Designing a small helical binder for an OmpH-like protein

A methionine on one of the target's helices stands out at this site, with other methionines and several glutamines around it. Glutamates lie toward both ends of this partly oily surface. The target is an OmpH-like outer membrane protein from Halarsenatibacter silvermanii, possibly a single domain of it, and the binder is a 77-residue minibinder.

Target sequence: MLVAGVLLGPAVTAQADNLEVATVDMQEVLMVHPSIMDAQQQIQEEQMEMMAELEDMDEEEAAMQQQQMQQQLQQMQQDLLEDAIADVETDIEDIAAELGYNVVLNSEGIVSGEENLDSVDITEDIMEEFNGDAEDMQPEL

Starting binder sequence: SPRKEIIIQILKQMLPNNKPLLKIAKRLAKKGRKKAYDQLKPQLIQQLQQILEFVEKLEDLDEIKEEIEELLEEVEN

A model of the two together, with the target as the first chain:
């Protein structure tokens, strides 16, 4: 099926595709993605550095800085994980498109009716591509 | 000691950060997903060992040390 757009420039035809649905177990793919693994390591290293700083403080100084240090950790965790999750979502989108799917659903987000959905679980395919040819496990940015 | 209590609080946050990884590692092992399991398990072990090495340099953290050792045994077995 070819559909001409409403734009008056060069004729643009969009082929209406069938809905090709995949499902993904986001808990599994998220936690094994290199960007998430790197973010978790960075969070841990910052926590260990903060504890080493605390060892150099006296009790009054530590008590005064307690809430600021906790807020700093929470903000850092949120920032690092948000960036890593964006990487995961981008990779899932790209891999699913390469496999021929144009809709990806989180398996845990389906409340009912999954057996009526003509979908394919691509969780293993996604996880295999995350670390396919990557040799050193470094994040790409 | 307020300083020590803050350090314990940070350590207790670090261990929950590793527990989702342990849960997922066990799920991957149960489903026979060897490649993903082989990638996740070494990182979890390394993270727990780094925490343990830090805790061993400190005094009076026996309960946290025991918790980390139990998690390591659970991952390695």
């Amino acid at each position: 099926m070819l559909v001409a757009g409403v734009l008056l420039g060069p004729a643009v035809t969009a082929q209406a595709d069938n809905l090709e649905v995949a499902t993904v177990d986001m808990q599994e793919v998220l936690m094994v993605h290199p960007s998430i693994m790197d973010a978790q390591q960075q969070i841990q290293e910052e926590q260990m550095e903060m504890m080493a700083e605390l060892e150099d403080m006296d009790e009054e100084e530590a008590a005064m800085q307690q809430q600021q240090m906790q807020q700093q950790l929470q903000q850092m965790q949120q920032d690092l994980l948000e960036d890593a999750i964006a990487d995961v979502e981008t990779d899932i989108e790209d891999i699913a498109a390469e496999l021929g799917y144009n809709v990806v659903l989180n398996s845990e987000g389906i409340v009912s009716g999954e057996e009526n959905l003509d979908s394919v679980d691509i969780t293993e395919d996604i996880m295999e591509e995350f670390n396919g040819d990557a040799e050193d496990m470094q994040p790409e940015l | 000691s307020p300083r020590k209590e803050i350090i314990i609080q940070i350590l207790k946050q670090m261990l929950p950060n590793n527990k989702p990884l342990l849960k997922i590692a066990k799920r991957l092992a149960k489903k026979g997903r060897k490649k993903a399991y082989d990638q996740l398990k070494p990182q979890l072990i390394q993270q727990l060992q780094q925490i343990l090495e830090f805790v061993e340099k400190l005094e009076d953290l026996d309960e946290i040390k025991e918790e980390i050792e139990e998690l390591l045994e659970e991952v390695e077995n």

That methionine is the target's M51, initially surrounded by the binder's I7, I10, L11, M14 and F54. None of these binders has been made or tested, so every structure and binding effect is a prediction. Each trial adds binder mutations to the parent, the best design so far, and is compared with it.

Q: What do R3H, K23S and L40I do in trial 1?

A: They are predicted to be very harmful, and the binder can no longer be placed reliably. In the parent's first helix, R3 forms a salt bridge with target E59 and hydrogen bonds to nearby backbone. L40, in the second helix, touches target V32, while K23 has no steady partner. Histidine is shorter than arginine and usually uncharged, making R3H a plausible cause. The parent stays.

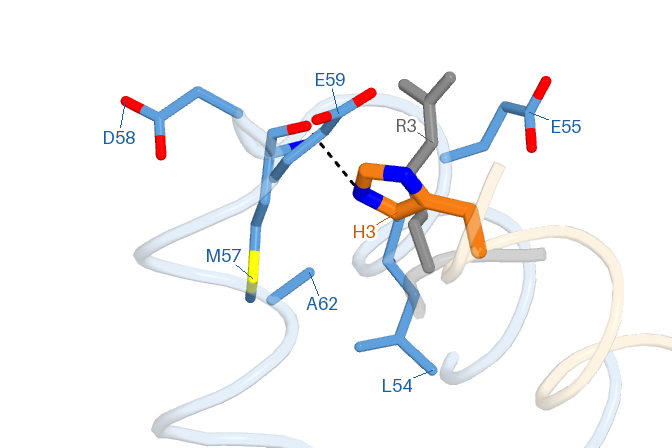
R3H near target L54, M57 and E59, with the old side chain gray, the new one orange and target residues blue. The close-ups each come from a single predicted structure, whose polar contacts are dashed; the text counts only contacts that most of the models share.

Q: How do R33F and A36L fare in trial 2?

A: The pair is predicted to be helpful. In the binder's loop, R33 gives up salt bridges with target E28 and E124, and F33 lies against target M127, E128 and N131. Nearby, A36 only grazed target M127, whereas L36 reaches target V32, F130 and N131 and hydrogen bonds to N131 through its backbone. Covering this largely nonpolar patch seems to outweigh the lost charge pairs. Both mutations enter the parent.

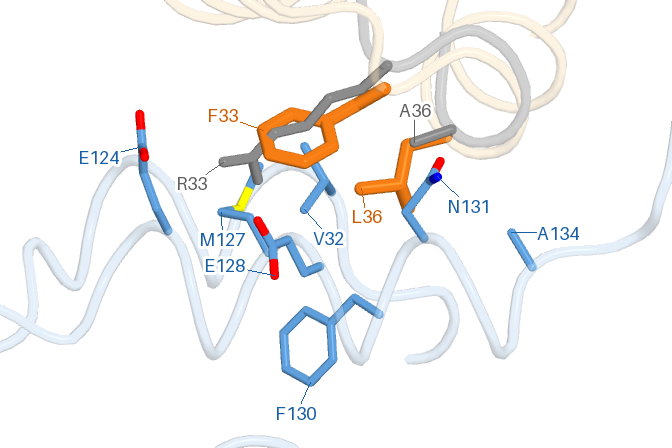
R33F and A36L near target V32, M127, F130 and N131, with the old binder laid onto the new pose.

Q: What follows from N18R, Q47N and Q50E in trial 3?

A: This set is predicted to be helpful. N18, in the first helix, had no steady contact, but the longer R18 hydrogen bonds to target Q44. From the second helix, N47 keeps a backbone hydrogen bond to that glutamine and E50 preserves the bond Q50 made. A glutamine amide both donates and accepts hydrogen bonds, so it may suit these varied partners. All three mutations are carried forward, with none individually credited.

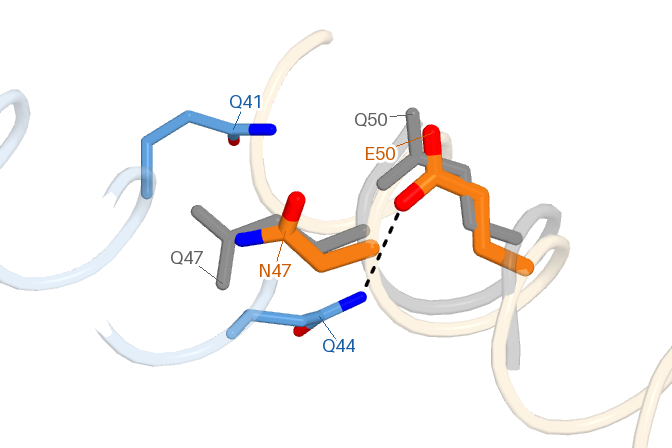
Q47N and Q50E beside target Q41 and Q44.

Q: Trial 4 brings I7V, I10L and R27Y to the first helix. What happens?

A: The combination is predicted to be harmful. V7 still meets target M51 and L54, but L10 keeps only target M51, losing the Q47 and M50 contacts of I10. Y27 exchanges a salt bridge with target E28 for contact with target M127. Either loss could matter, and the parent is kept.

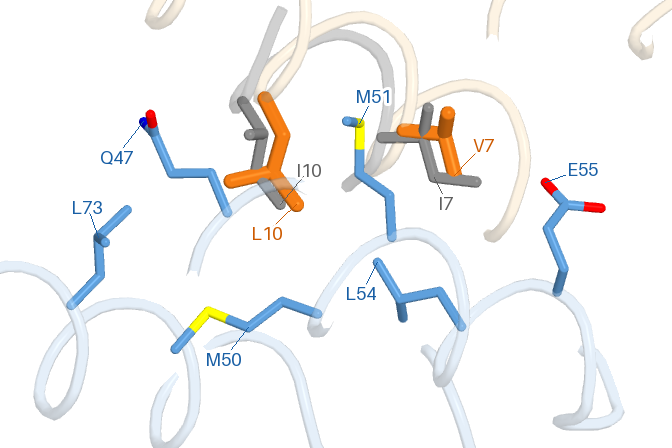
I10L and I7V near target Q47, M50, M51 and L54.

Q: What about P2V, L21Q and Q39V in trial 5?

A: These are predicted to be harmful and are dropped. Near the binder's tip, V2 touches target A63 and makes a backbone hydrogen bond to E59, both of which P2 only brushed. V39 replaces faint contacts with one to target Q138. Q21 hydrogen bonds to target Q40 but abandons the nonpolar contact of L21 with target M31, a possible cost.

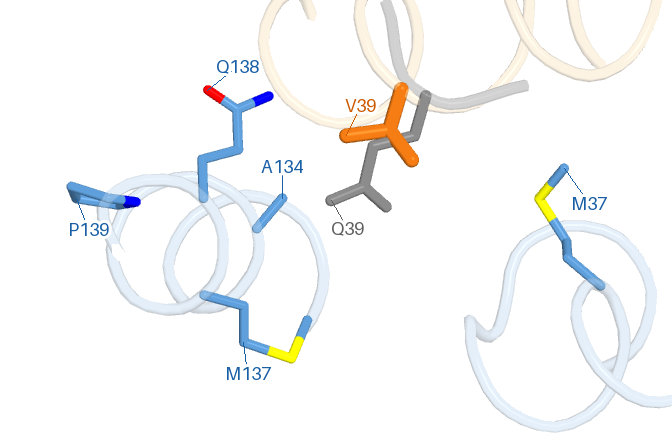
Q39V near target M37, A134, M137 and Q138.

Q: How does trial 6, with P2V and R3K, compare?

A: It is predicted to be harmless, with no clear gain, so the parent stands. V2 again meets target E59 and A63. K3 lacks the arginine's salt bridge to target E59, but lies along target L54 and A62 and hydrogen bonds to the backbone of E55 and M57. A long, positive side chain may matter more here than that particular bridge.

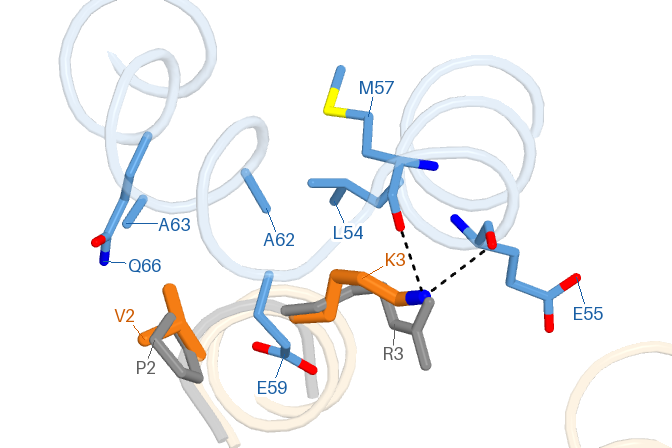
R3K and P2V near target L54, E55, M57, E59 and A63.

Q: What comes of P2V, K35G and P42N in trial 7?

A: They are predicted to be harmless but are not adopted. G35 loses the lysine's contacts with target A134 and E135, yet keeps the backbone hydrogen bond to target N131 and adds one to Q138. Such bonds need no side chain, which may explain the tolerance. V2 behaves as before, and binder position 42 has no steady contact either way.

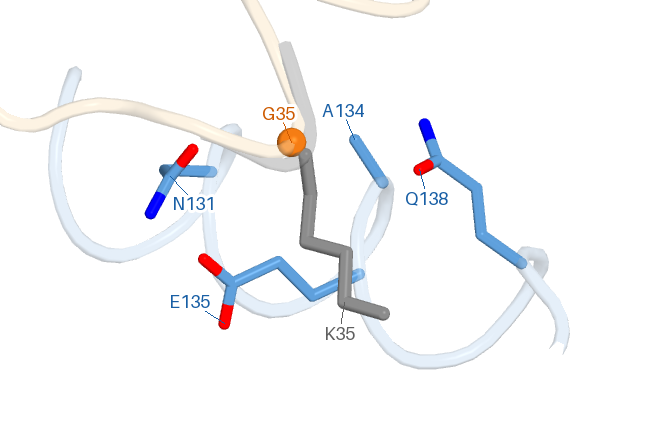
K35G beside target N131, A134, E135 and Q138.

Q: Trial 8 makes I7N and K34S. With what result?

A: The result is predicted to be very harmful, with no dependable bound structure, and the parent remains. K34 hardly reached target N131, whereas I7 rested on target M51 and L54. The likelier culprit is asparagine, whose polar amide would find few partners on that oily surface.

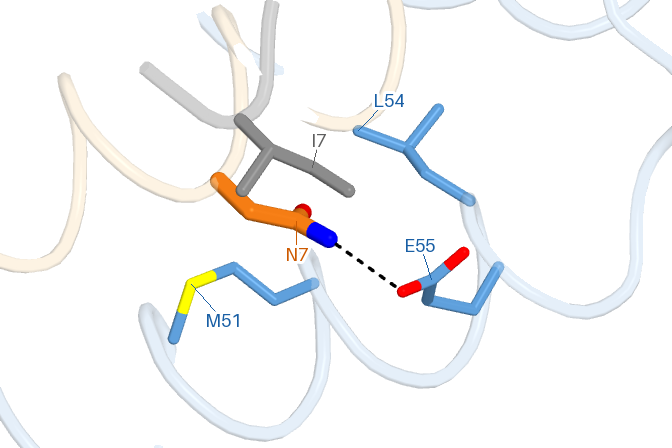
I7N near target M51, L54 and E55.

Q: And P2V with E76K in trial 9?

A: This pair is predicted to be harmless. Position 76, in the binder's third helix, has no steady target contact with either charge. V2 makes its usual contacts while R3 slips off target A62. Extra contact at the tip seems to buy little, and the parent is unchanged.

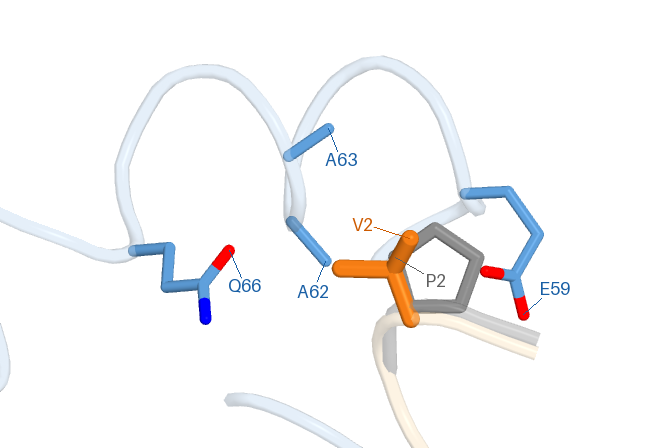
P2V beside target E59, A62 and A63.

Q: What is the effect of I24R, L36Y and F54K in trial 10?

A: The effect is predicted to be very harmful, so none is kept. R24 retains target M31 and adds a hydrogen bond to target Q27. Y36, however, loses target F130 and the backbone bond to N131. K54 gains a salt bridge with target E55 but leaves M48 and M51, which F54 covered. The new polar links apparently cannot repay these losses.

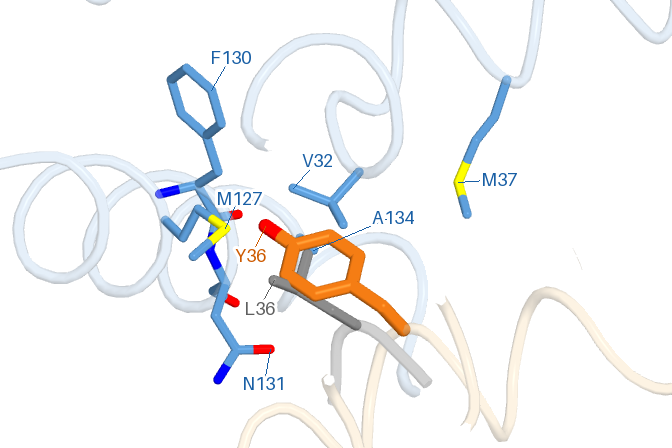
L36Y near target V32, F130 and N131.

Q: How do K31R and E50N do in trial 11?

A: Together they are predicted to be very harmful and are discarded. R31, late in the first helix, keeps the lysine's salt bridge with target E124 and adds one to E28, though it no longer nestles against E124. The shorter N50 loses the hydrogen bond to target Q44. That lost reach is a reasonable suspect, but the two effects are not separated.

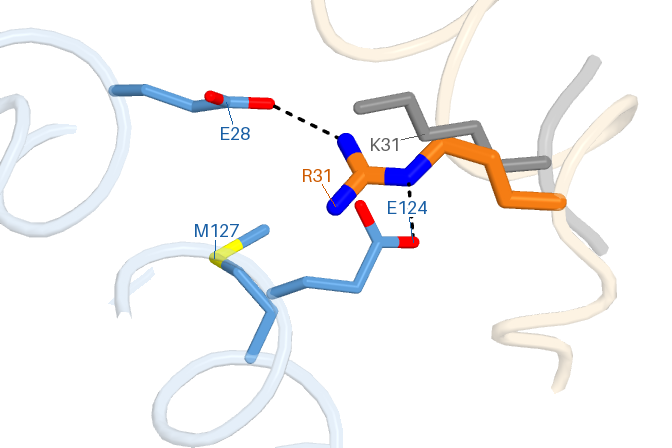
K31R near target E28, E124 and M127.

Q: Trial 12 tries I7L, L21I and F33L. How does it turn out?

A: It is predicted to be very harmful, and the parent holds. L7 and I21 keep their predecessors' partners, target M51 and L54 for the first and M31 for the second. L33 retains only target E128, losing M127 and N131. Leucine may be too small to replace the broad ring, although altered branching at the other positions could contribute.

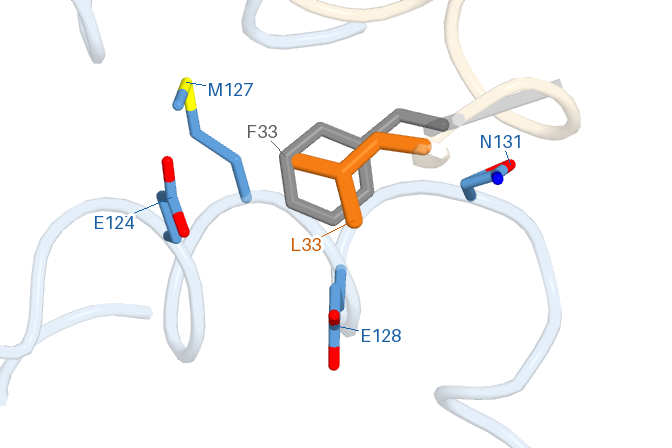
F33L near target M127, E128 and N131.

Q: What do R18S, D38Y and Q43T bring in trial 13?

A: They are predicted to be harmful and are left behind. S18 loses the arginine's hydrogen bond to target Q44. In the second helix, T43 touches target Q41 instead of M37, whose backbone Q43 had bonded. Binder position 38 has no steady partner before or after. The shorter side chains at 18 and 43 may simply lack reach.

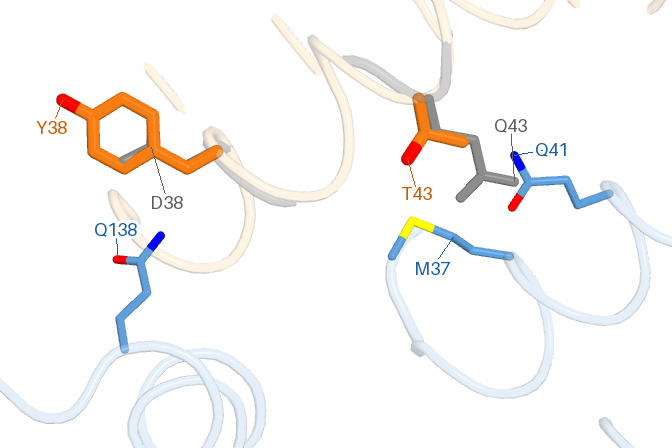
Q43T and D38Y near target M37, Q41 and Q138.

Q: Where do K35R, Q43N and N47A lead in trial 14?

A: The trio is predicted to be harmless, leaving the parent in place. R35 keeps the backbone bond to target N131 and forms a salt bridge with E135. N43 still touches target M37 without the hydrogen bond, and A47 keeps its backbone bond to target Q44. These side chains look adaptable, though the new bridge could mask small losses.

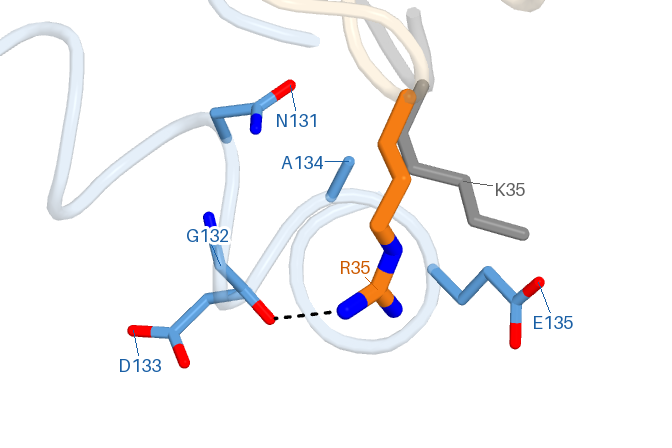
K35R beside target N131, A134 and E135.

Q: What happens with L11F, L36Q and L40I in trial 15?

A: This trial is predicted to be very harmful, and the binder's position becomes uncertain. In the parent, which is retained, L11 touches target M51, L36 meets target V32 and F130, and L40 touches target M37. Added bulk at 11, polarity at 36 or different branching at 40 could each spoil the fit.

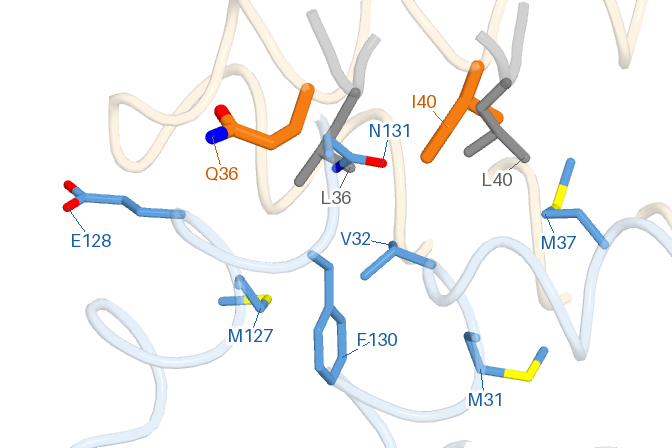
L36Q and L40I near target V32, M37, F130 and N131.

Q: How do I24V and Q39L compare in trial 16?

A: The two are predicted to be harmless and are not carried forward. V24 keeps the contact with target M31, although binder L21 loses its own. L39 settles against target M37, which Q39 only skimmed. These modest nonpolar gains and losses may cancel.

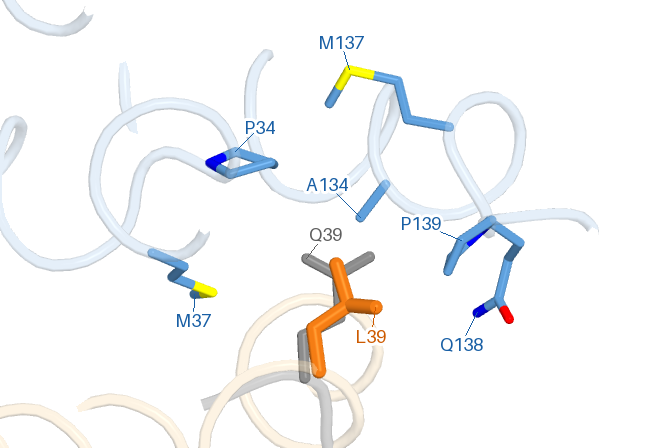
Q39L near target M37, A134 and M137.

Q: Trial 17 puts L36F, E50D and I51D in the second helix. What follows?

A: The set is predicted to be very harmful, so the parent stays. F36 reaches target M37 but loses F130 and the backbone bond to N131, while binder F33 comes off target M127 and N131. A ring at 36 may crowd this patch. D50 loses the hydrogen bond to target Q44, and D51 makes one, but at the expense of the isoleucine's nonpolar contact there.

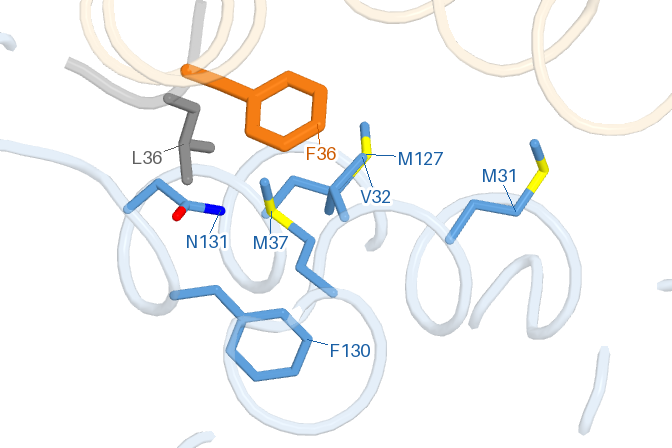
L36F near target V32, M37, F130 and N131.

Q: What do P2A, L11M and E50L do in trial 18?

A: They are predicted to be very harmful and are set aside. A2 gains a backbone hydrogen bond to target E59, and M11 meets target M51 as L11 did. L50 cannot hydrogen bond through its side chain and only grazes target Q44 and M48. As with asparagine and aspartate here, the missing bond may be costly, though the mutation is never tried alone.

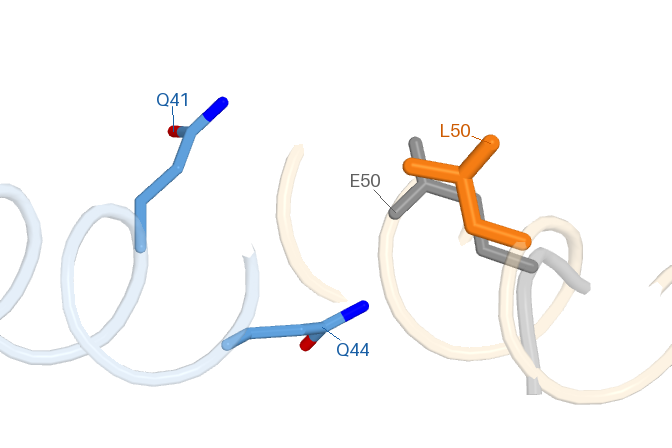
E50L beside target Q41 and Q44.

The best design overall comes from trial 3 and carries N18R, R33F, A36L, Q47N and Q50E. It is predicted to be a large improvement on the start, with a confidently modelled interface.

Final binder sequence: SPRKEIIIQILKQMLPNRKPLLKIAKRLAKKGFKKLYDQLKPQLIQNLQEILEFVEKLEDLDEIKEEIEELLEEVEN

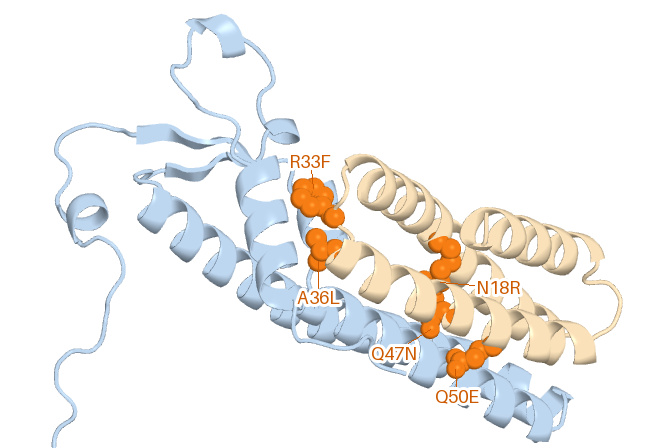
The final complex, with the target pale blue, the binder pale orange and side chains that differ from the start as orange spheres.

For this target, the predictions favor nonpolar cover over two patches. Binder I7, I10, L11, M14 and F54 surround target M51 and its neighbors. Binder F33 and L36 cover the region of target V32, M127, F130 and N131, with a ring preferred at 33 and leucine at 36. Between the patches, target Q44 appears to want long hydrogen-bonding partners such as binder R18 and E50. A long, positive side chain at binder position 3 suits the target loop near E59.

Binder positions 2, 35, 42, 47 and 76 look tolerant. Because mutations came in groups, the cautions are inferences: avoid polar residues at binder positions 7, 36 and 54, aromatic rings at 36, short or nonpolar residues at 50, and even small changes of shape in closely fitted nonpolar contacts.